Researcher: The target is 5-carboxymethyl-2-hydroxymuconate isomerase from Alcaligenaceae: MPVIKAFVSSPLLADAPLAALGAATERACVDLLGAQAAQVQMVVVAAHAVPRGCPVYLEVQFRRNERRGAEVVARFMDVMEGALDACFGAVPRIRCFSEDQDFLHARN

The starting nanobody, numbered sequentially along its chain, is: QLQLVESGGGLVQAGGSLRLSCTASGSIAGAGWFRQGPGKEREFVAYISIDGTYTYYADSVKGRFTISRDNAKNTLYLQMNSLKSEDTAVYYCAARSPSALYGRVWGKGTRVTVSS

Modelled complex:
């Protein structure tokens, strides 16, 4: 189950096409990471962070498996960079955490 | 002072085609097309990355519209095929400067009217 958190400087949220971002994110998780669409969770968080030069931060967590090697994760990040730039007009900082199955504990 | 100028809008019959152009005063990074229909809010249409390798389309235009770019000419294109009356809108080009980490520059728009 991929969890996608987008931390976005508040001014960039005005008129942002969040529905299109959600659809693009779900498609990327299904097509590239092999996720089930119903189990993809994306949250967009308005932030007052003051990072110089990077008003959008994307954090992604998912279980590692044979389908999710380094090349697939790199392509996923490429797709997400485009989707976030399309949505917010900003180059995002992206961090993907591919966790060993035994170290990612989840409920529900 | 990046500036964007759209062209190619006009009146076209349903089922027809138009090609929009957006000429920039300098280099552009991630770029796209948006539109605002009568009585509607501005909505996303298409996006293309700086190297052209990644494109995204709104579901309502997928398969009918094609975004492309010519970086040597600082120009963005939107090929619109199989036009429908619901495609009637003012079309806006939007792009980020390659030196900017954020902030879109917008064109003034070009009107597309699709008649039945």

Modeller: All structures and binding effects here are inferred by computation, not observed.

Researcher: With arginine in place of the binder's Tyr47, leucine in place of Tyr54 and aspartate in place of Tyr56, where does the variant stand?

Modeller: Far behind its parent, the starting design, in predicted binding. Tyr47 lies against target Gly82, Asp85 and Ala86 and hydrogen-bonds to Asp85, while Tyr54 and Tyr56 cover target Val79 and Ala24. Without these rings, no reliable pose emerges.

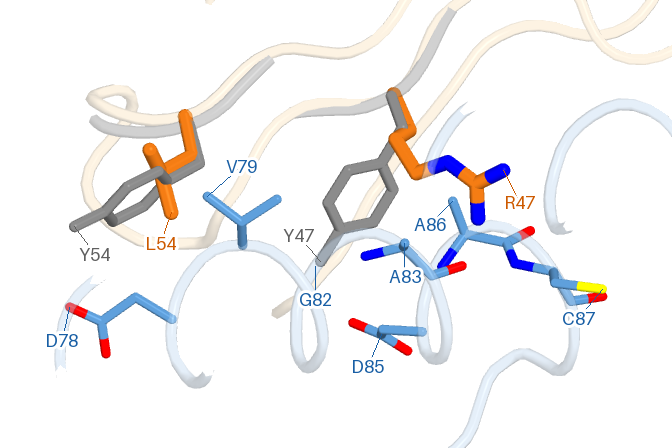
Leucine in place of Tyr54 and arginine in place of Tyr47 on the parent's pose, with old side chains gray, new ones orange and target residues, including Val79 and Asp85, blue. In every panel, a dashed line is a polar contact in that particular model; only those that persist from model to model count as bonds in the text.

Researcher: Do tryptophan in place of Tyr47, phenylalanine in place of Arg96 and valine in place of Arg104 improve affinity?

Modeller: No, predicted affinity is far poorer. Arg96 forms a salt bridge with target Asp85, and Arg104 hydrogen-bonds to the target backbone at Asp85 and Ala86. Hydrophobic side chains can do neither, which may explain why the variant cannot be placed confidently.

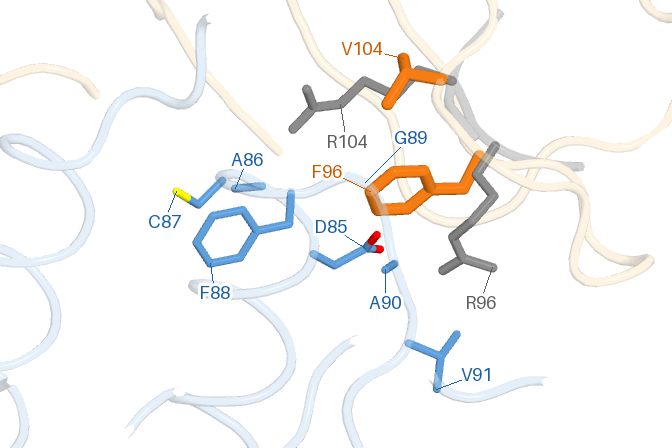
Phenylalanine in place of Arg96 and valine in place of Arg104 on the parent's pose, near target Asp85 and Gly89.

Researcher: Claim: asparagine in place of both Gly30 and Tyr54, with phenylalanine in place of Arg104, makes a better binder. Agree?

Modeller: Disagree; it is predicted to bind far worse. Gly30 only grazes target Asp85, so losing Tyr54's packing or Arg104's hydrogen bonds seems the likelier cause, though the new pose is uncertain.

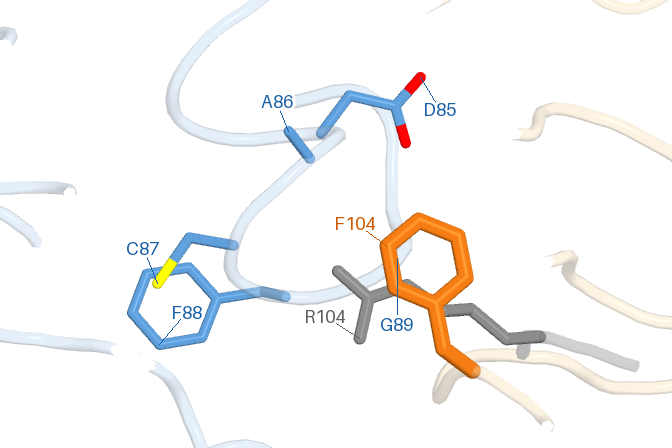
Phenylalanine in place of Arg104, near target Ala86 and Gly89.

Researcher: Does it bind better with arginine in place of Ser49?

Modeller: Yes, better, as modelled. Serine has no steady contact, whereas the long, positive arginine reaches target Asp78, forming a salt bridge and a hydrogen bond to its backbone. This becomes the parent.

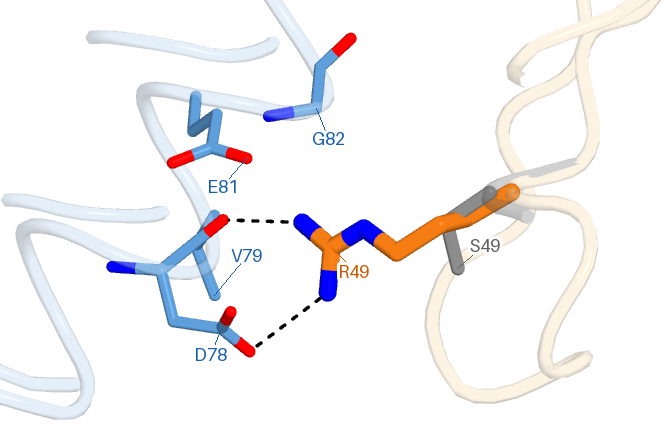
Arginine in place of Ser49, near target Asp78 and Glu81.

Researcher: Is serine in place of Thr53 better, worse or the same?

Modeller: Predicted to be about the same. Neither residue steadily touches the target, and Thr53 stays.

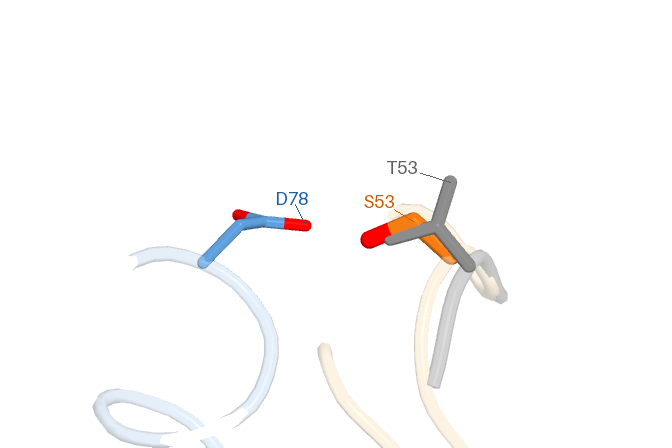
Serine in place of Thr53, with target Asp78.

Researcher: Where do glycine in place of Ala29, serine in place of Ile50, leucine in place of Pro98 and arginine in place of Leu101 leave the design?

Modeller: Ahead in predicted binding, so all four carry forward. The first three positions make no steady contact. Position 101 keeps its backbone hydrogen bond with target Val91 but stops packing there, and binder Gly103 and Arg104 lose hydrogen bonds to target Gly89 and Asp85, respectively. The contacts don't explain the gain.

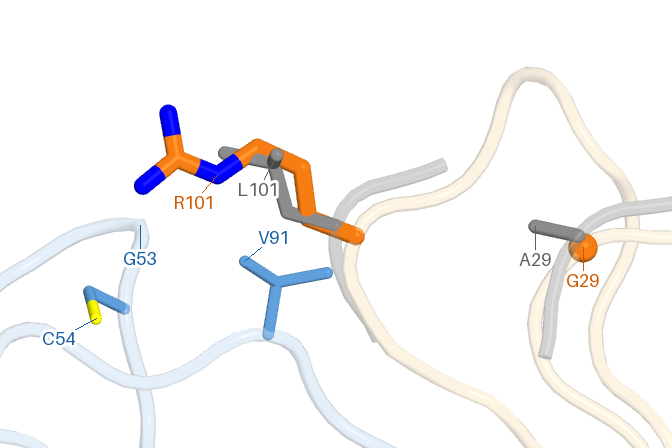
Arginine in place of Leu101 and glycine in place of Ala29, with target Gly53 and Val91.

Researcher: Do asparagine in place of Gly30, histidine in place of Arg49 and serine in place of Arg101 improve affinity?

Modeller: No, computed affinity is far poorer, with no dependable pose. Shorter and mostly neutral, histidine probably cannot keep the bridge to target Asp78, but this round doesn't isolate it.

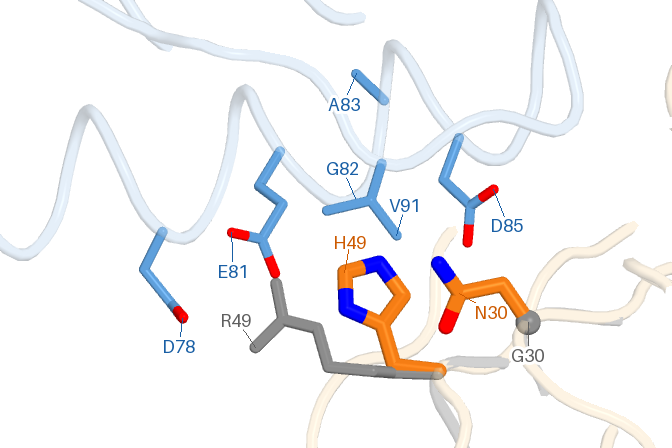
Histidine in place of Arg49 and asparagine in place of Gly30 on the parent's pose, near target Asp78 and Asp85.

Researcher: Claim: asparagine in place of Arg96 beats the parent. Agree?

Modeller: Disagree; predicted binding is far worse. The salt bridge to target Asp85 gives way to a hydrogen bond to target Gly89's backbone. Although binder Arg104 regains its bond to Asp85's backbone, these apparently cannot replace the charge pair.

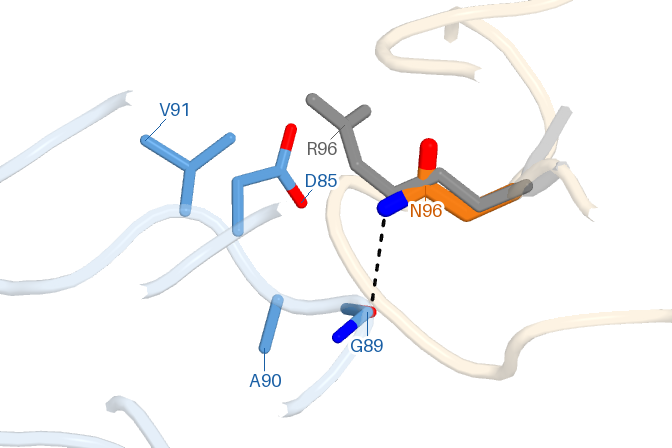
Asparagine in place of Arg96, near target Asp85 and Gly89.

Researcher: Does it bind better with leucine in place of both Ile28 and Tyr56, and alanine in place of Ser97?

Modeller: Yes, better by prediction, making this the parent. Leu56 still rests on target Ala24, without tyrosine's hydrogen bond to that backbone, so hydrophobic contact may suffice. Positions 28 and 97 have no lasting contacts, but no single edit can take the credit.

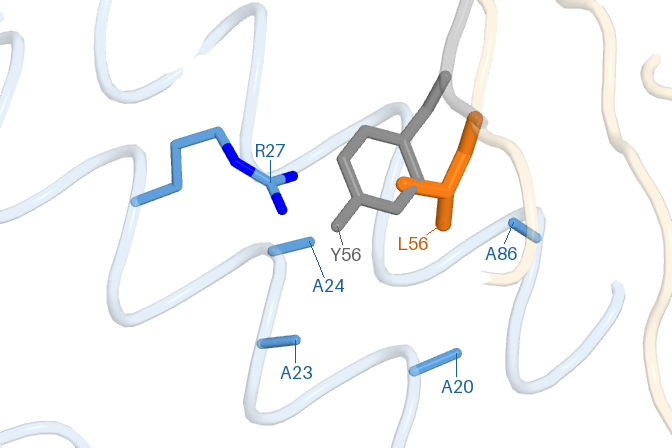
Leucine in place of Tyr56, near target Ala20 and Ala24.

Researcher: Take phenylalanine in place of both Tyr47 and Tyr102, histidine in place of Arg49 and proline in place of Arg104. Better, worse or the same?

Modeller: Far worse, as modelled, with no settled pose. Phenylalanine might preserve Tyr102's packing on target Gly53, Pro55 and Ala90, but the other edits remove groups that bond to target Asp85, Asp78, Ala86 and Cys87.

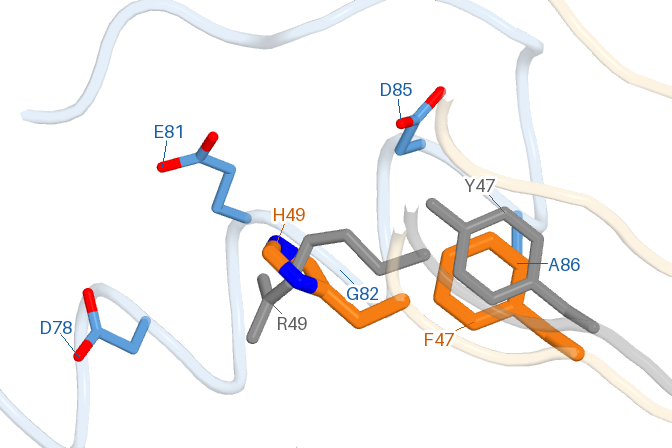
Phenylalanine in place of Tyr47 and histidine in place of Arg49, near target Asp85 and Asp78.

Researcher: Where does valine in place of Arg101 stand?

Modeller: Level with the parent in predicted binding, so Arg101 stays. Contacts with target Gly53 go, and binder Arg42 gains a salt bridge to target Asp15. The bond with target Val91 survives, presumably because it needs only backbone atoms.

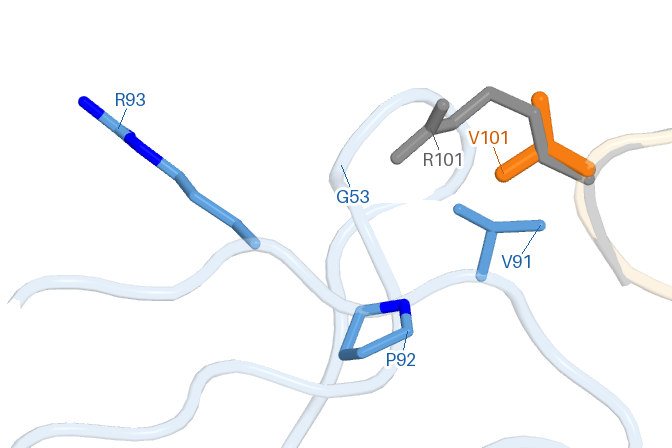
Valine in place of Arg101, near target Gly53 and Val91.

Researcher: Do lysine in place of Gly30, glutamate in place of Tyr47 and glycine in place of Arg96 improve affinity?

Modeller: No, expected affinity is far poorer, and the pose is unresolved. Target Asp85 loses its salt-bridge partner, and the new glutamate may repel it.

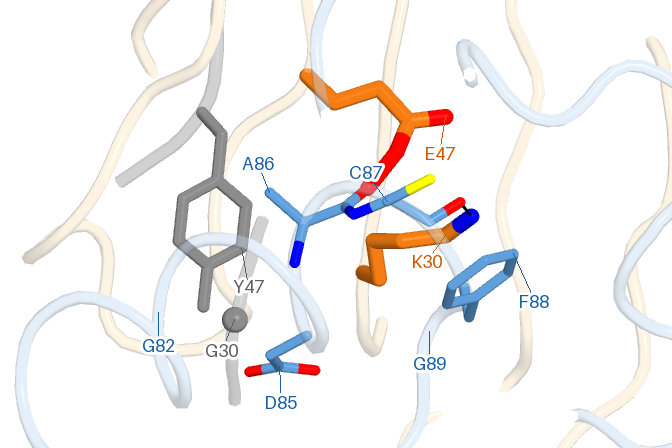
Glutamate in place of Tyr47 and lysine in place of Gly30, near target Asp85.

Researcher: Claim: asparagine in place of Gly30, methionine in place of Tyr47 and leucine in place of Gly103 improve binding. Agree?

Modeller: Disagree; predicted binding is about equal, and the parent stays. The pose shifts: Met47 meets target Pro17, Ala86 and Cys87, Asn30 hydrogen-bonds to Ala86's backbone, and Leu103 makes no steady contact. Binder Arg49 loses target Asp78 while Arg42 pairs with target Asp15, so gains may offset losses.

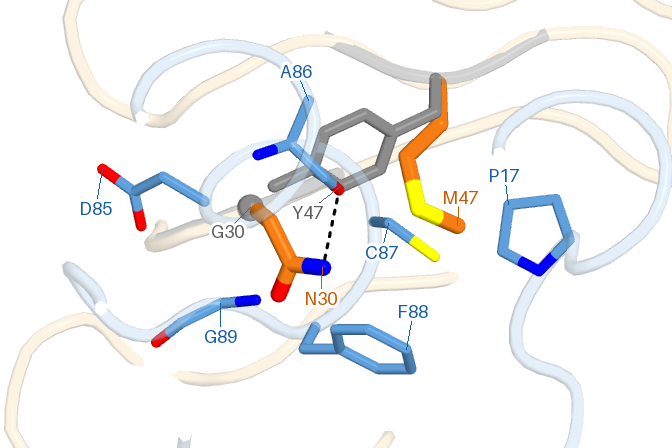
Methionine in place of Tyr47 and asparagine in place of Gly30, with the parent laid onto the new pose, near target Pro17 and Ala86.

Researcher: Does it bind better with asparagine in place of Arg49, arginine in place of Ser50 and tyrosine in place of Leu56?

Modeller: No, it is predicted to bind worse. Tyr56 recovers its hydrogen bond to target Ala24, but neither Asn49 nor Arg50 holds target Asp78. The positive charge probably helps only where it can reach its partner.

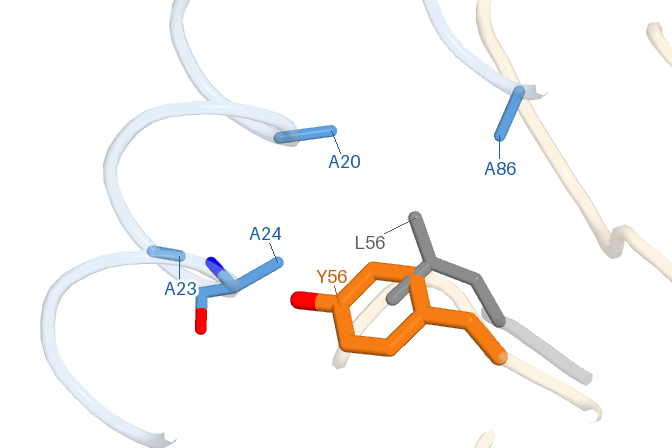
Tyrosine in place of Leu56, near target Ala24.

Researcher: Is asparagine in place of Tyr47 better, worse or the same?

Modeller: About the same, as computed, so Tyr47 stays. Asparagine touches only target Ala86, giving up Gly82 and Asp85. Binder Phe34 and Arg42 pick up target Asp15, perhaps compensating.

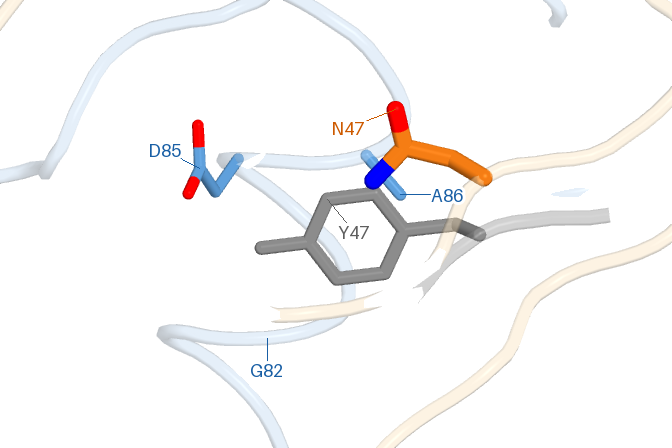
Asparagine in place of Tyr47, near target Gly82, Asp85 and Ala86.

Researcher: Where does serine in place of Tyr47 stand?

Modeller: Far behind the parent in predicted binding. Serine hydrogen-bonds to target Ala86's backbone but lacks the packing that tyrosine, methionine and asparagine provide, so it may be too small. Binder Leu56 and Tyr102 also lose target Ala24 and Gly53, though the Asp15 contacts appear again.

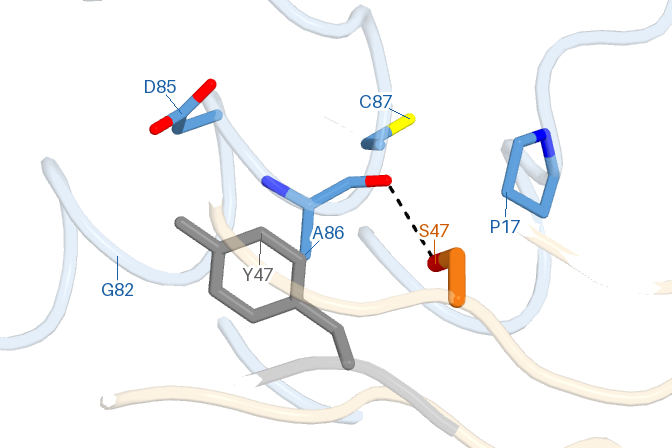
Serine in place of Tyr47, near target Asp85 and Ala86.

Researcher: Which design is best overall?

Modeller: The parent from round nine, predicted to bind far better than the start. It carries Leu28, Gly29, Arg49, Ser50, Leu56, Ala97, Leu98 and Arg101: QLQLVESGGGLVQAGGSLRLSCTASGSLGGAGWFRQGPGKEREFVAYIRSDGTYTLYADSVKGRFTISRDNAKNTLYLQMNSLKSEDTAVYYCAARALSARYGRVWGKGTRVTVSS

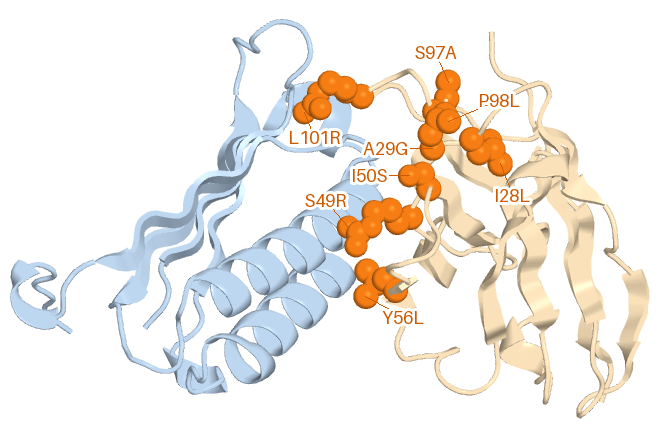
The final complex, with the target pale blue, the binder pale orange and changed side chains as orange spheres.

Researcher: What does this target want from a binder?

Modeller: The predictions favor arginines at binder positions 49 and 96, pairing with the target's helical Asp78 and Asp85; single edits support both. Position 47 seems to need enough side chain to pack on target Ala86, and leucine serves at 56 against target Ala24. Position 101 bonds through its backbone and accepts arginine or valine.

They also favor keeping binder Tyr54 and Tyr102 for packing and Arg104 for hydrogen bonds, though these change only alongside other edits. Binder Phe34 and Phe44 cover target Pro17 and remain untested. They disfavor removing either salt-bridging arginine, shrinking position 47 to serine, or replacing the interface tyrosines wholesale.